Researcher: The target is an ArsR family transcriptional regulator from Ralstonia syzygii: MPENLRAARLCHDHLAGQLGTDVSARLLERGWIVRHDDAHTAYDVTAAGERAFAVIGIDVTALRGARRRFAYGCMDWSERRPHLAGALGAALAERCLALGWLARQKHSRALTLTDAGVAGLRAWLVSE

The starting nanobody, numbered sequentially along its chain, is: EVQLVESGGGLVQAGGSLRLSCVASGITIRNIMMAWYRQPPGNERDWVATIFRSVIEYADSVKGRFTVSRDNAKNTLYLQMNSLEPEDTATYYCWDPRHEIWGQGTLVTVSS

Predicted complex (target, then binder):
Amino acid sequence: MPENLRAARLCHDHLAGQLGTDVSARLLERGWIVRHDDAHTAYDVTAAGERAFAVIGIDVTALRGARRRFAYGCMDWSERRPHLAGALGAALAERCLALGWLARQKHSRALTLTDAGVAGLRAWLVSE
Amino acid sequence: EVQLVESGGGLVQAGGSLRLSCVASGITIRNIMMAWYRQPPGNERDWVATIFRSVIEYADSVKGRFTVSRDNAKNTLYLQMNSLEPEDTATYYCWDPRHEIWGQGTLVTVSS
């Protein structure tokens, strides 16, 4: 797999690659998403997670009412770790693009993490 | 309705300083993510800085020269710009990503 696709890409409509799996791991580490007890791949969002997602304009309550599966771990082929998929994963990818944190590359599924995106993810997801 | 109003721009000589203000109404800026962007003449908007709670991040081109702060009592975001260079000439905007609202902008012109 080309290095730019491994670094960051869309898998269908959600974040994949090194970035997507790192983001997913950090969301779990922060306790914003948690594994659902009755399905080992399904995720739920905690009260802290709902507040955190709202910061970047994601309405978790609305996503729970959507017809598609809410949130789950999708195994990332190149990283061999899960990335966040489902309605929540798609909303996260869409918000990162809309915020200018990520940019599409021409004729590719690869994504560029912009300077604004490094700063935004650090401030939102990494910092206490 | 939510509004952001930038002010404090003007003409300044290279090496000079300016402080920009962004007064918010219709929202409380305490604990939300806010950003400064700038648009040089004839160019796209460039990211300058982001603030969320106590965390502030800067673009490499302004780090060490620009400082973001806020006054929650005045519901105002500030950008202190020191050691200004001609390349800092731009219209400066504050940005509320959650509401996707830009201010009207304030022009900063740095002469050599």

Modeller: Every structure and binding verdict here comes from computation, with nothing measured.

Researcher: Characterise the predicted effect of R98K, in the binder's CDR3.

Modeller: Favourable: modelled binding improves. Arginine only grazes target A54, V55 and G57, whereas lysine rests against A54. The slimmer side chain may fit better while keeping the charge. This becomes the incumbent.

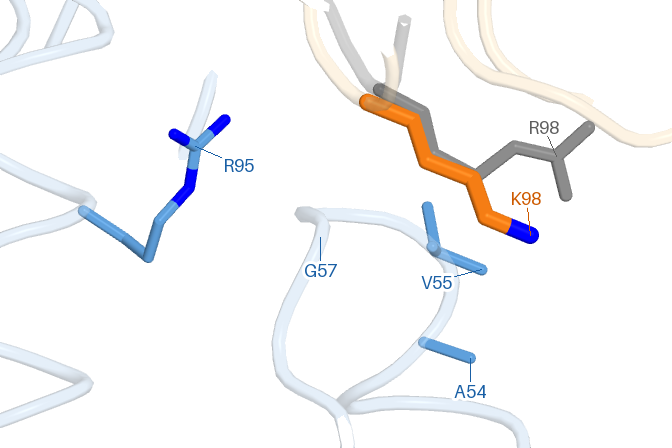
R98K near target A54, V55, G57 and R95, with the old side chain gray, the new one orange and target residues blue. These views use one predicted model apiece and draw its polar contacts as dashes; only those that persist from model to model count as bonds in the text.

Researcher: What verdict would you give E100F, also in CDR3?

Modeller: Strongly unfavourable: predicted binding falls sharply. Glutamate forms a salt bridge with target R95, which phenylalanine cannot do. The variant has no reliable placement, so that loss is only a likely cause. The incumbent stays.

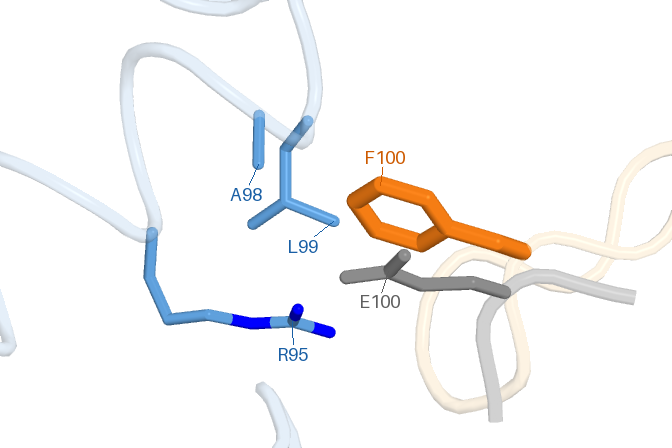
E100F beside target R95, A98 and L99.

Researcher: Would F52W, in CDR2, compromise the binder's hold?

Modeller: Yes, severely, by prediction. Phenylalanine lies against target V55, A123 and W124, a hydrophobic patch on the helices. With tryptophan no convincing complex emerges, perhaps because the double ring is too bulky. We keep F52.

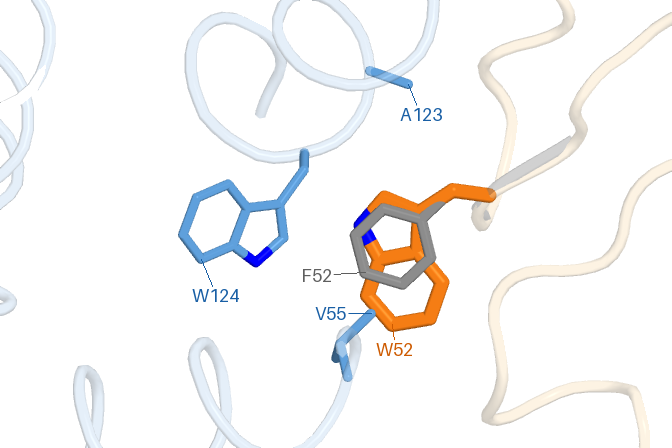
F52W with target V55, A123 and W124.

Researcher: With F52V, is binding tightened or loosened?

Modeller: Greatly loosened in the model, and the binding position is uncertain. Valine is hydrophobic, but probably too short to cover the same patch. It is discarded.

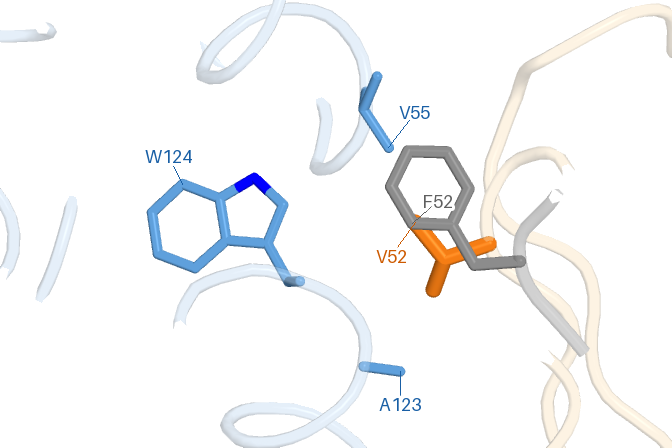
F52V facing target V55, A123 and W124.

Researcher: Assume S54R and V55A enter the binder's CDR2. Is binding predicted to drop?

Modeller: No, it is predicted to rise, and both are adopted. Neither residue at binder position 54 touches the target consistently, while alanine at 55 keeps valine's contact with target A123 and loses S127. These contacts don't explain the gain.

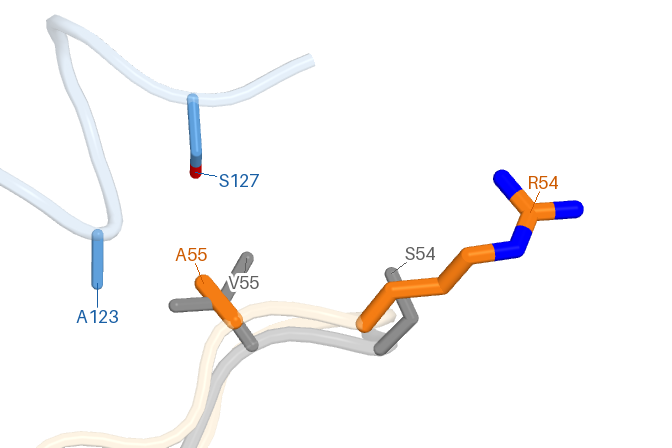
V55A and S54R near target A123 and S127.

Researcher: How would you characterise F52I, R53K, A55L and K98R together?

Modeller: Expected binding suffers badly, with no dependable complex. Previously, F52 covered its patch, binder A55 met target A123, K98 met target A54, and R53 had no lasting partner. Losing the ring is a plausible cause, given F52V, but no mutation is isolated. None is kept.

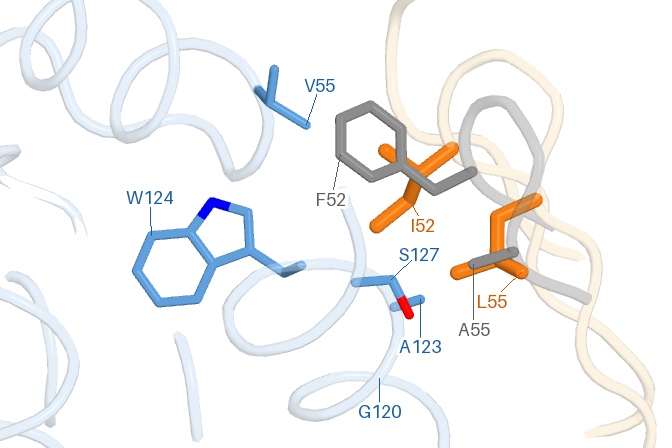
F52I and A55L among target V55, G120, A123, W124 and S127.

Researcher: Your verdict on F52R?

Modeller: Predicted binding goes far down, without a trustworthy placement. Arginine brings a flexible, charged chain to where a flat ring met target V55, A123 and W124, presumably a poor match for that nonpolar surface. The incumbent stands.

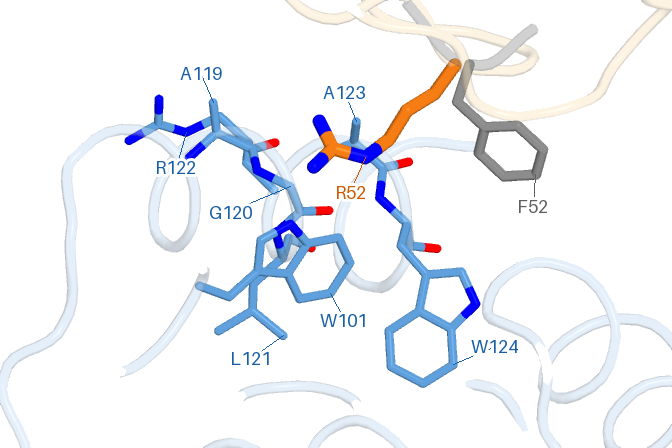
F52R laid onto the earlier design's pose, near target W101, R122, A123 and W124.

Researcher: Would F52Y with E57K, both in CDR2, weaken the hold?

Modeller: Yes, the model expects a weaker hold. Tyrosine preserves phenylalanine's contacts. Lysine at 57 still touches target A119 but loses glutamate's salt bridge to target R122, bringing like charges near each other. That seems the likelier cause, though tyrosine's hydroxyl could contribute. Both are dropped.

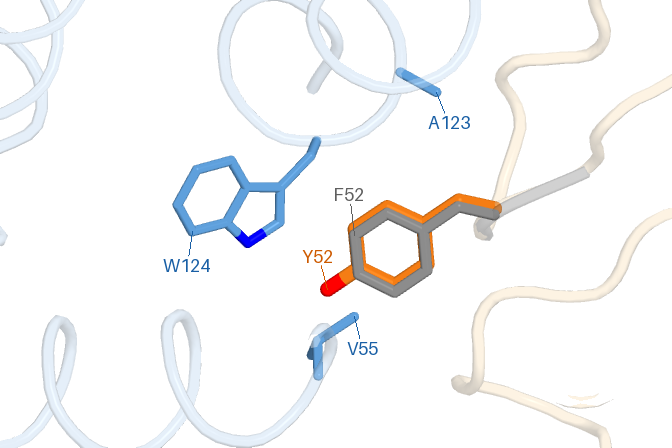
F52Y against target V55, A123 and W124.

Researcher: Do N31R in CDR1 and H99N in CDR3 tighten or loosen binding?

Modeller: They tighten it, going by the prediction, and join the incumbent. Neither position engages the target consistently before or after, so the contacts offer no explanation.

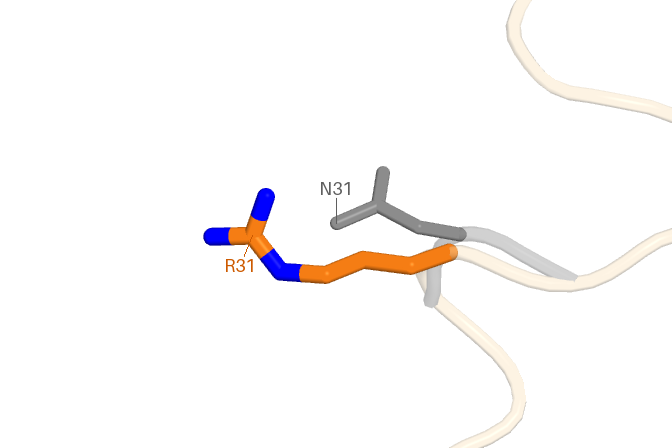
N31R, with no target residue close enough to be drawn.

Researcher: Suppose F52H and K98R are introduced. Does predicted binding drop?

Modeller: Yes, it drops. Histidine still meets target V55 and A123 but loses W124, perhaps because its ring is smaller and more polar. Arginine keeps the contact with target A54 and adds a hydrogen bond to its backbone, yet R98 also fared worse than lysine earlier. Either may contribute, and neither is retained.

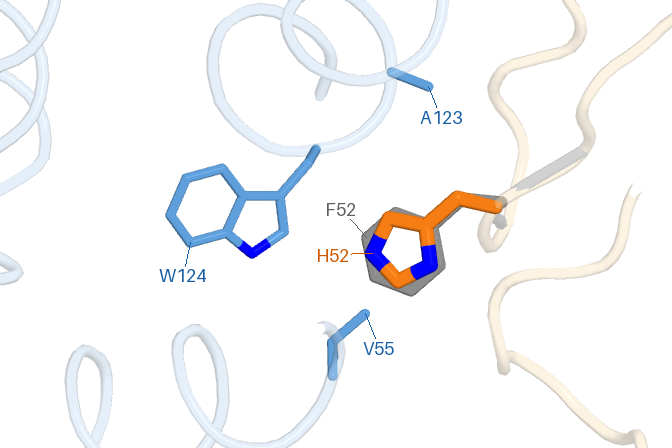
F52H beside target V55, A123 and W124.

Researcher: Characterise the effect of R53F in CDR2 with E100I.

Modeller: Very unfavourable for computed binding, and the complex is unresolved. R53 only brushed target E128, whereas E100 was paired with target R95. Removing that charge pair again may be the main cost, but R53F cannot be cleared. The incumbent remains.

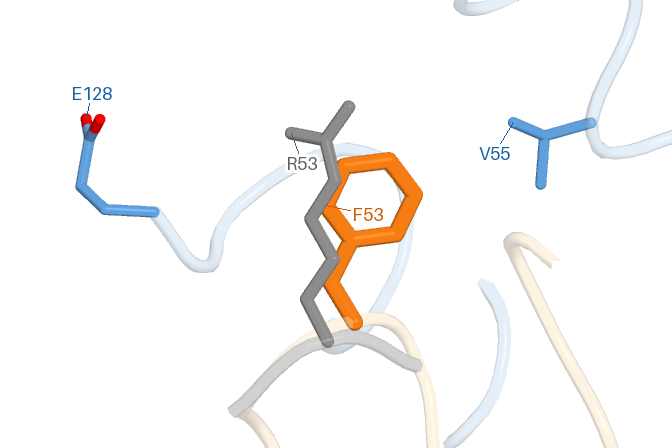
R53F laid onto the earlier design's pose, near target V55 and E128.

Researcher: What is the verdict on P97G with E100D, in CDR3?

Modeller: Modelled binding falls steeply, with no credible placement. Both original residues engaged target R95, P97 through a backbone hydrogen bond and E100 through its charge. Glycine may make the loop too flexible, and the shorter aspartate may not reach. We carry neither forward.

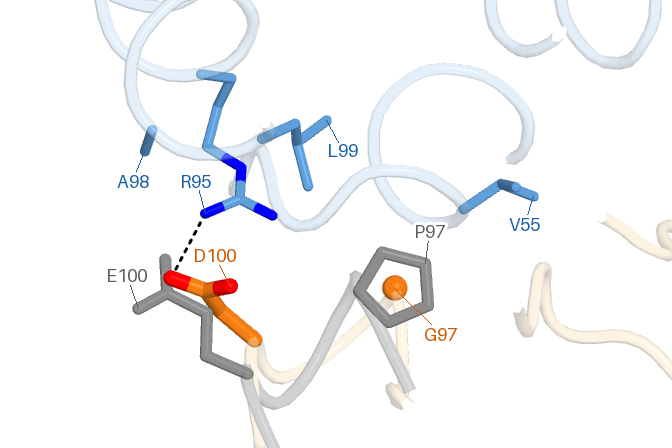
P97G and E100D near target V55, R95, A98 and L99.

Researcher: Would P97V compromise the hold?

Modeller: Unlikely: the hold is predicted to tighten. Valine keeps the backbone hydrogen bond to target R95 and adds a nonpolar contact with target L99. Binder M33 now reaches target V55, K98 gains a backbone hydrogen bond to R95, and E100 lies closer against R95. The branched side chain seems to seat the loop better. This is the new incumbent.

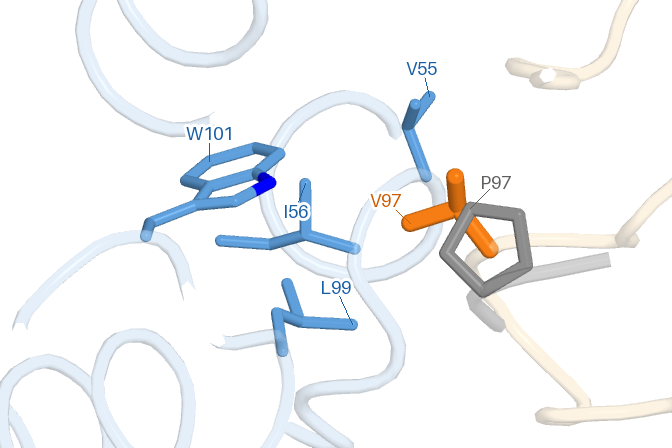
P97V among target V55, I56, L99 and W101.

Researcher: With F52S and E57A, is binding tighter or looser?

Modeller: Much looser, as modelled. Serine gives up the hydrophobic patch, only skimming target A123 and E128. Alanine keeps target A119 but loses the salt bridge to R122. Binder R53 gains a salt bridge and a backbone hydrogen bond with target E128, and R54 meets target S127, but these apparently cannot compensate. The pair is set aside.

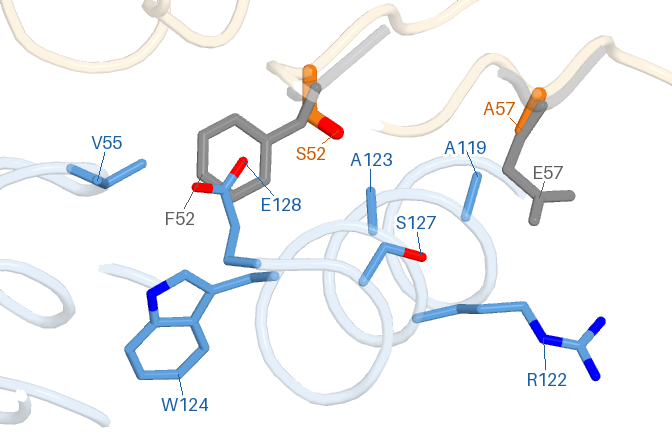
F52S and E57A with target V55, A119, R122, A123, W124 and E128.

Researcher: Assume I29L, I32S and M33L in CDR1, plus A55V in CDR2. Is a drop predicted?

Modeller: No, a rise, and all enter the incumbent. Positions 29 and 32 have no regular target contact either way. L33 keeps methionine's contacts with target V55, W101 and W124 but loses A123. The restored binder valine at 55 touches target S127 as well as A123. F52 also gains target S127, R53 settles against E128, and V97 reaches I56. The overall fit may be snugger, but no single mutation earns the credit.

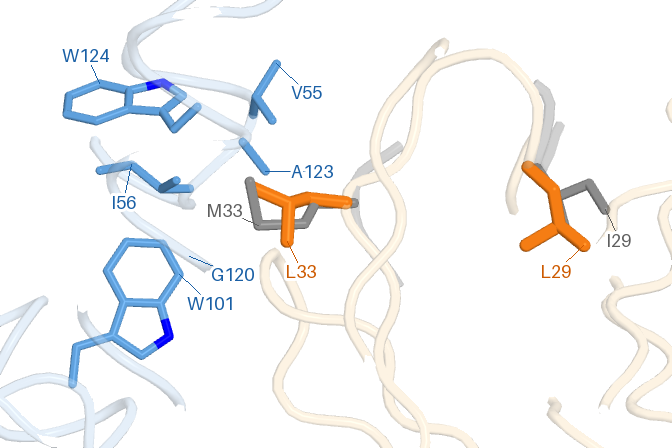
M33L and I29L, with target V55, I56, W101, A123 and W124.

Researcher: How do you characterise L33F, T50P, R53L and E57Y in the binder?

Modeller: Predicted binding suffers heavily, and no reliable complex forms. Phenylalanine may crowd leucine's place beside target V55, W101 and W124. T50 only skirted target A119, G120 and A123, but proline could distort its strand. L53 replaces an arginine lying along target S127 and E128, and Y57 cannot form the salt bridge to R122. The causes can't be separated, and the incumbent is unchanged.

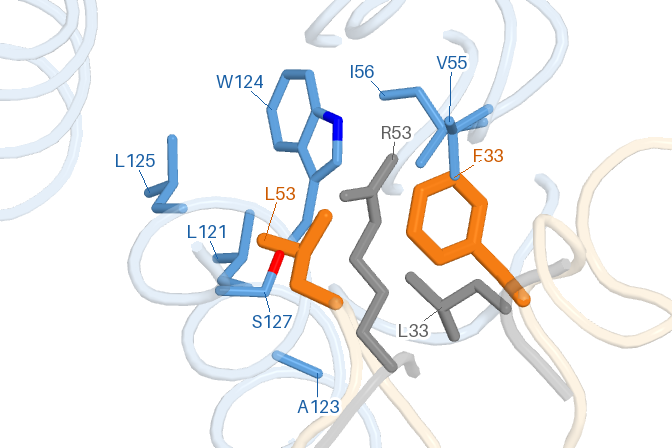
R53L and L33F laid onto the earlier design's pose, near target V55, I56, A123, W124 and S127.

Researcher: Which design is best overall?

Modeller: The incumbent from round 15: EVQLVESGGGLVQAGGSLRLSCVASGITLRRSLMAWYRQPPGNERDWVATIFRRVIEYADSVKGRFTVSRDNAKNTLYLQMNSLEPEDTATYYCWDVKNEIWGQGTLVTVSS

It carries I29L, N31R, I32S, M33L, S54R, P97V, R98K and H99N. Its interface is modelled with confidence, and its predicted binding is far better than the starting design's.

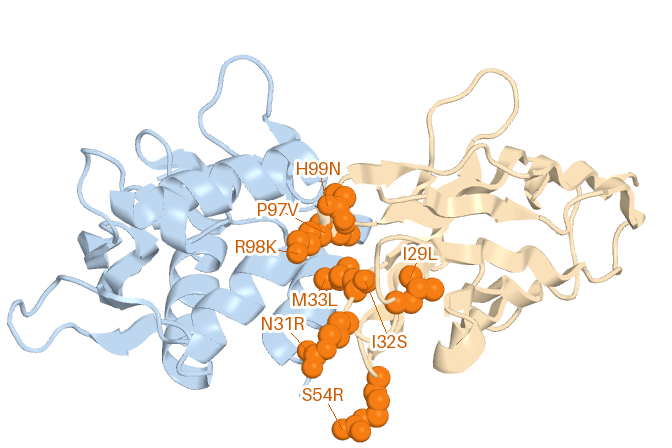
The whole final complex, with the target pale blue, the binder pale orange and side chains that differ from the start as orange spheres.

Researcher: What does this target want from a binder?

Modeller: The predictions favour a hydrophobic centre with matched charges around it. The centre is phenylalanine at binder position 52, against target V55, A123 and W124. Beside it, medium-sized nonpolar residues suit: L33 against target V55, W101 and W124, and V97 against I56, L99 and W101. Binder W95 touches target L99 and framework W47 covers D115, A116 and A119, though neither tryptophan was varied.

Around that centre, the predictions favour glutamates at binder positions 57 and 100, paired with target R122 and R95. Lysine is preferred to arginine at 98, where it joins V97 in backbone hydrogen bonding to R95. Binder R53 and R54 end up beside target E128, with R54 forming a salt bridge, although their individual value is unclear.

They argue against larger, smaller or polar replacements for F52, and against removing either glutamate. Every variant that changed one of those residues is predicted to bind worse, though many carried other mutations too.